The binder covered a largely hydrophobic surface of an MPN domain-containing protein from Paenibacillus, made up of one face of a helix, nearby strands and neighbouring loops. All structures and binding outcomes here were computed, not measured.

Target sequence: MNRLQIRIHRQAWSEMLGHCLEAMPREACGLLFGYLSAAGIPVALNYVPIANAAANPLHSFELHPQELVRALYAAGGKHELIGIVHSHPRSAPYPSDRDLATLWHTTPSHWIVSLRDPSLPAVKAFAFRKRQQEHSSLEAISYDIIME

Starting minibinder, 94 residues: MSEEIDEEELREALKEKLGEELSEEQIEEVVEAAKAFPEKNAPAVLLQLNGITIVIILVEDIPEEFKDKIEDAVIEGVDKNGKKFVFIVFKKEQ

Predicted structure:
């Protein structure tokens, strides 16, 4: 079990996709909350949509700051932040140069929902990796959708 | 003189609040994010280190219902436009 991996509950997965679809043609964003399993595997239990506060929401996202703070207080220390989610309404589910420039959000995972084909959404998850020479990157991670 | 002195005060405040949870290297990551926040024009910066979530936001963006809880904020700074920002720290409950 040396590969990067994460689990997401089906209800959180469905709410994430539904929110991203409803926001089209704008980029949607939101948060995943959950816990670390006994084996240390992150488990996303629920998805919290956050308004996109970007000046140009067709091509970028910024987490609405008041909604972000409310979401974190609502988690109340019972659940931890598992990931940040945003959508690409017209592009592949891989980080753009703009996405990489926002790596100041050092969360355990980044999820990109591509709606290039809205009938067949494509979702990729990435882990933030900080390197010795201060270059940062997002590495693809595997995920399993689980019941509950 | 303000921002340079604020950096050392920030580092010491972060060590006092988070030194048992974060390494010195991780505390420096938070200091670097705080130094970068005024330059990025982002509405918020979100960091997660060792299960601790830290949000850097403008004071004006703090929801009214949480102003009393912000009294645990580590430090305030001033951005390039003269607006105050704060750190909000979220730790797991036992």

Each design edited the incumbent, meaning the best binder up to that point.

## Design 1

E29L and A33M left predicted binding about level with the incumbent. In the binder's second helix, L29 gave up a salt bridge to target K130 but still touched it and reached T106. M33 leaned on target W104, which alanine had only grazed. The added packing may have offset the lost charge pair. Neither edit was kept.

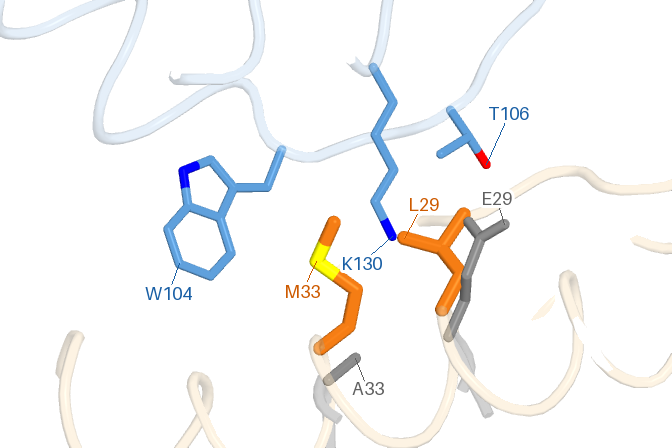
E29L and A33M near target W104, T106 and K130, with old side chains gray, new ones orange and target residues blue. These views use one predicted model apiece and draw its polar contacts as dashes; some don't hold up in repeat predictions, and the text doesn't count them.

## Design 2

With V55F and F90V, the binder was predicted to hold the target far more loosely. The new ring in strand 2 reached target V69 and L72, but in strand 4, V90 lost phenylalanine's contacts with L72 and Y73 and met G76 instead. Binder L46 also lost target I84. Moving the aromatic bulk apparently disturbed the fit.

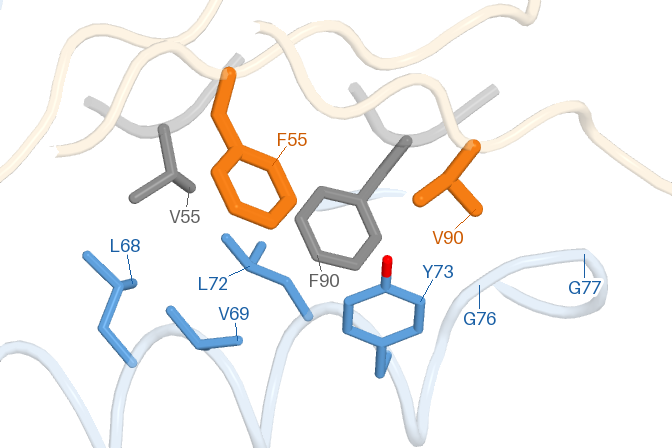
V55F and F90V beside target L68, V69, L72, Y73 and G76.

## Design 3

Given L46Y and L47Y, expected affinity fell sharply. In strand 1, binder L46 had nestled against target L81, I84 and T107, with backbone hydrogen bonds to H105 and T106. Y46 only touched T106, while Y47 hydrogen-bonded to target E80 in a shifted pose. That new bond probably could not replace the lost anchoring.

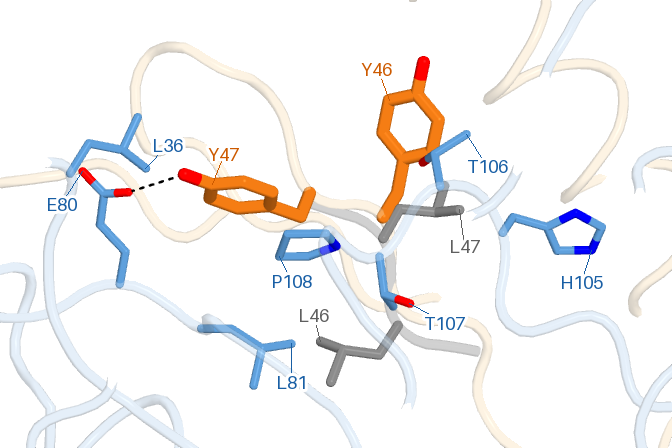
L46Y and L47Y, with the old binder overlaid on the new pose, near target E80, L81 and H105 to P108.

## Design 4

T53I and F66L came out as affinity-enhancing in the prediction. In strand 2, I53 kept threonine's contact with target L72 and added L81, plausibly because a fully nonpolar side chain suits those leucines. In helix 3, L66 still lay against target R70 and Y73. Binder A44 and I57 gained target P65, although some contacts elsewhere disappeared. This pair became part of the incumbent.

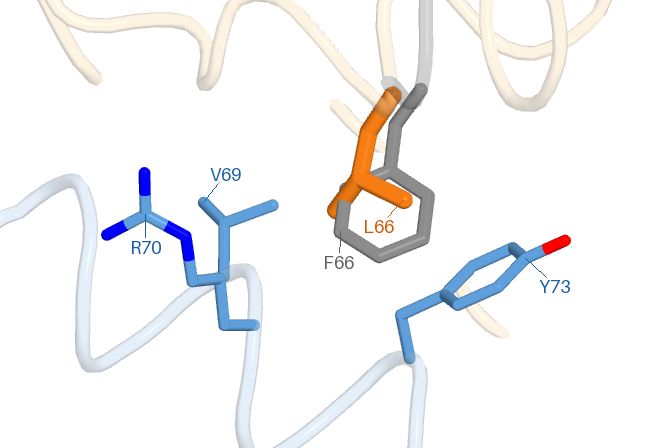
F66L beside target V69, R70 and Y73.

## Design 5

V45M and D61Q sent predicted binding down against the incumbent. M45 in strand 1 made fuller contact with target W104, and Q61 stayed on target P65 as the aspartate had. However, binder P43 lost target E62 and binder A44 lost P65, suggesting that their loop had been nudged aside.

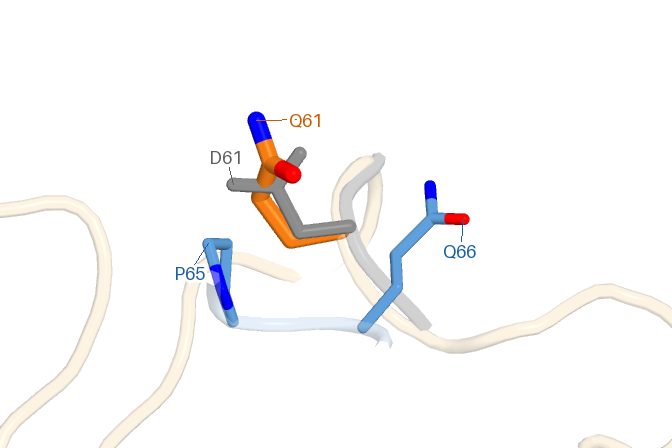
D61Q next to target P65 and Q66.

## Design 6

For I62L and L66F, the modelled grip was looser. Binder loop position 62 had no consistent target contact either way. The restored F66 met target R70 and Y73 just as leucine had, but binder I70 lost Y73. The larger ring may have crowded its neighbour away.

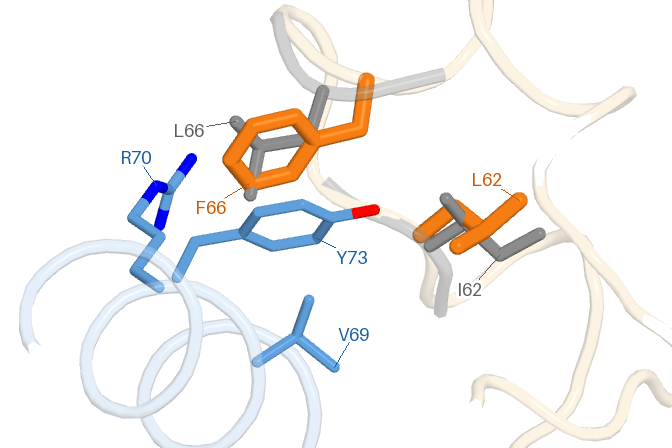
I62L and L66F, shown with target V69, R70 and Y73.

## Design 7

After L47V and F90D, predicted affinity dropped steeply. Binder position 47 was only lightly engaged before and after. F90 had rested on target L72 and Y73, whereas D90 merely brushed L72. Replacing a ring with a short, charged group beside this hydrophobic patch was the likelier cause, though it was not tested alone.

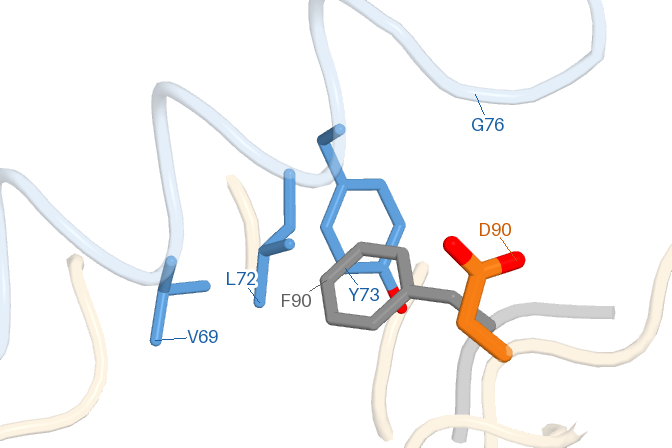
F90D facing target V69, L72, Y73 and G76.

## Design 8

A42L and G77M were computed to enhance affinity. Binder loop residue A42 had scarcely reached target E62, while L42 settled against W104, whose broad ring is a natural partner for leucine. Binder L46 also regained target I84. M77 in strand 3 made no lasting target contact, so any contribution from it was presumably indirect. Both edits were carried forward.

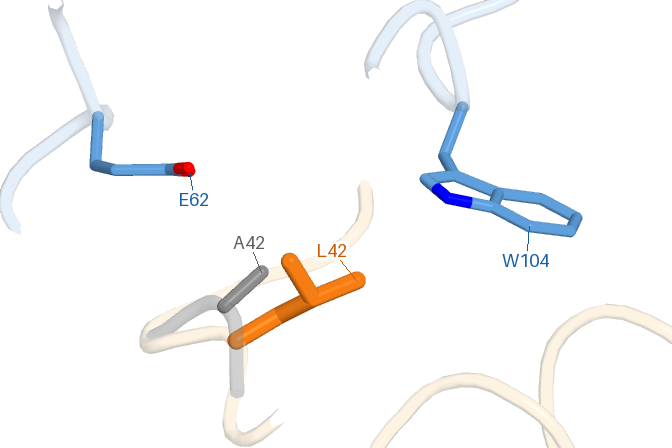
A42L with target E62 and W104.

## Design 9

L58R and I62L kept predicted binding essentially flat. Neither binder position, in strand 2 and the following loop, touched the target consistently before or after, and the incumbent stayed. The tolerance of I62L here hinted that L66F had been the costly edit in design 6.

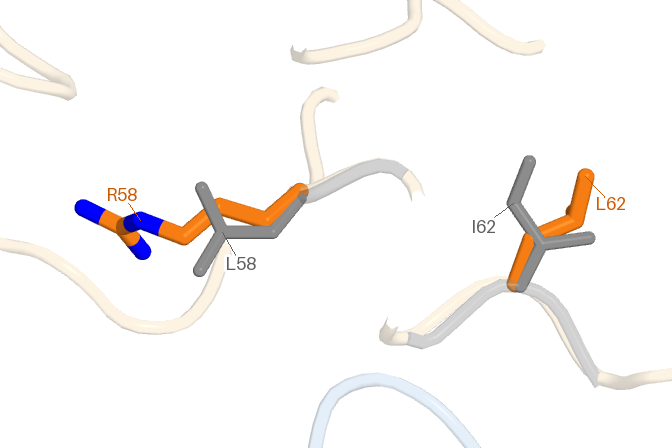
L58R and I62L, with no target residue close enough to draw.

## Design 10

Carrying E65F and E93V, the binder was expected to attach more loosely. F65 in helix 3 traded a salt bridge with target R70 for packing against R70 and Y73, and binder P63 and L66 both lost R70. Near the binder's end, V93 dropped faint contacts with target G76 and G77. The arginine seemed better served by an acid than by a ring.

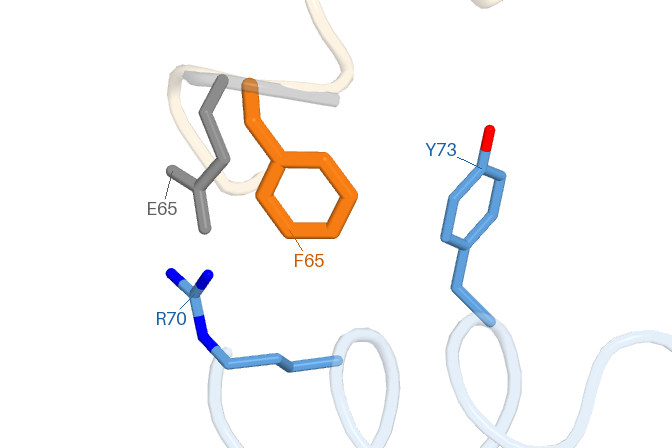
E65F beside target R70 and Y73.

## Design 11

With A36I and E65K, affinity was predicted to decrease. Binder position 36 in helix 2 touched target W104 as either residue. K65 lost the salt bridge and made no steady target contact, as one might expect of a positive charge near target R70. This again suggested that the glutamate mattered.

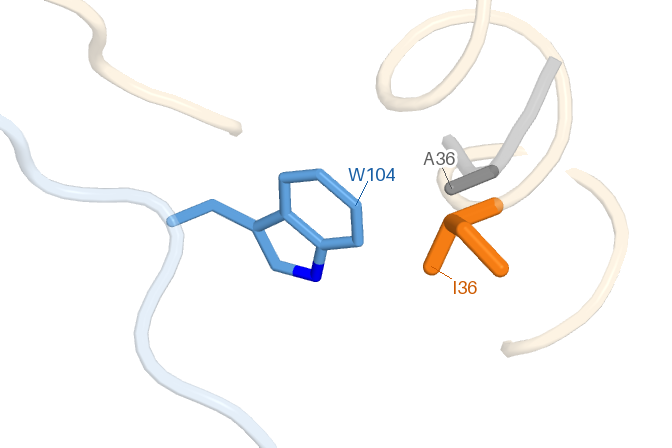
A36I next to target W104.

## Design 12

K40N and K91L were strongly affinity-reducing in the prediction. Binder K40 in helix 2 had lain against target W104, and the shorter asparagine no longer did. Loop residue L91 lost a marginal contact with target G77. Binder L46 and V55 also let go of target I84 and L68, respectively, so the disturbance seemed to reach the hydrophobic centre.

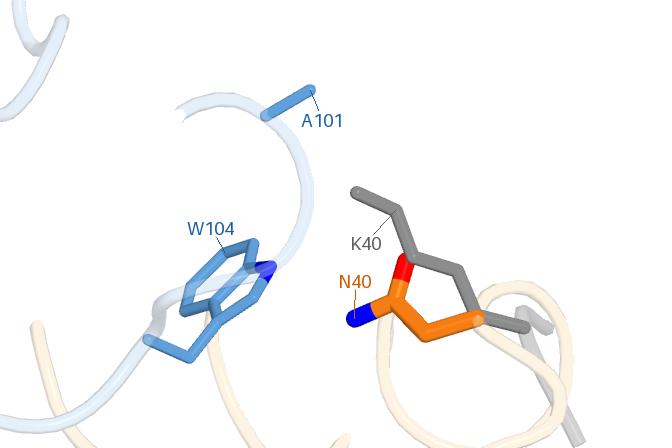
K40N near target A101 and W104.

## Design 13

F90V and K91S lowered predicted binding relative to the incumbent. V90 kept target Y73 but lost L72, and S91 made no stable target contact. Binder V55 lost target L68, and binder K69 lost Y73. Valine was probably too small to span the patch that phenylalanine had covered.

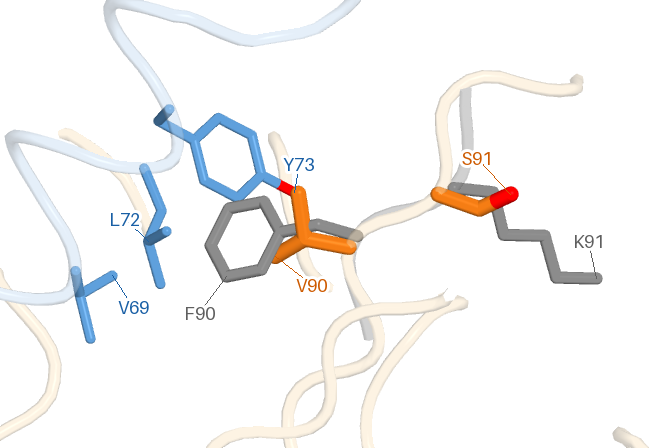
F90V and K91S, shown with target V69, L72 and Y73.

## Design 14

L46F and L47W gave a looser modelled hold. F46 kept target L68, L81 and I84 and reached L31 and L63, but lost the backbone hydrogen bonds to H105 and T106. W47 added target H105 to its T106 contact, while binder Q48 lost P108. As in design 3, two aromatics seemed to pull the strand off its backbone pairing.

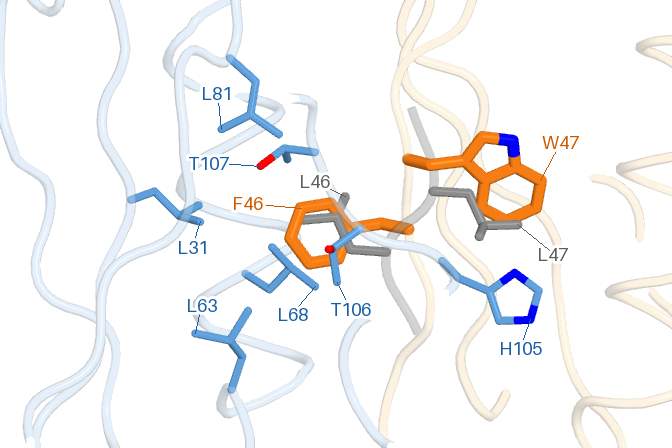
L46F and L47W among target L31, L63, L68, L81 and H105 to T107.

## Design 15

Following A44E and I88M, expected affinity declined. Binder loop residue A44 had touched target P65, whereas E44 met L63 and L68, poor company for a carboxylate. M88 in strand 4 kept isoleucine's contact with target V69. Binder P43 lost P65 and binder L46 lost I84, consistent with a displaced loop.

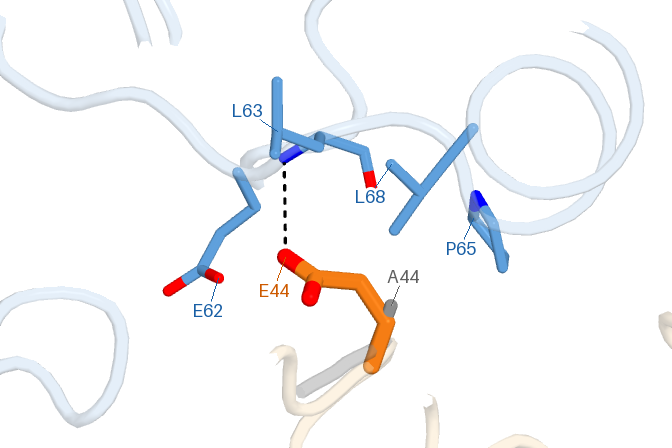
A44E near target E62, L63, P65 and L68.

## What the predictions favor

The best binder overall was design 8, which carried A42L, T53I, F66L and G77M. It was predicted to bind better than the start, with a confidently modelled interface.

Final sequence: MSEEIDEEELREALKEKLGEELSEEQIEEVVEAAKAFPEKNLPAVLLQLNGIIIVIILVEDIPEELKDKIEDAVIEMVDKNGKKFVFIVFKKEQ

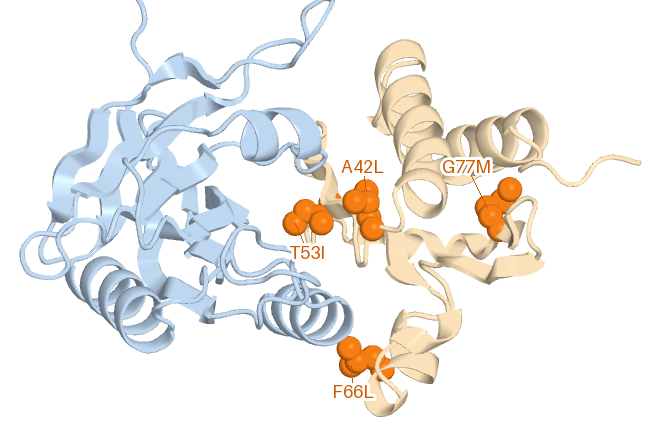
The whole final complex, with the target pale blue, the binder pale orange and side chains that differ from the start as orange spheres.

Because edits came in pairs, preferences at single positions remained inferences. At the centre, the predictions favored binder L46, tucked against target L68, L81 and I84, with its backbone bonded to H105 and T106 and with binder Q48 adding hydrogen bonds alongside. On the target's helix they favored nonpolar partners: I53 by target L72 and L81, L66 by V69, R70 and Y73, and an aromatic F90 across L72 and Y73. Target W104 was best served by binder L42 and the long side chain of K40, target R70 by acidic E65, and target P65 by a small A44.

They argued against paired aromatics at binder positions 46 and 47, a small or charged residue at 90, an acid at 44, and removing the acid at 65. Extra hydrophobic contact generally did not pay when it came at the expense of backbone pairing or neighbouring contacts.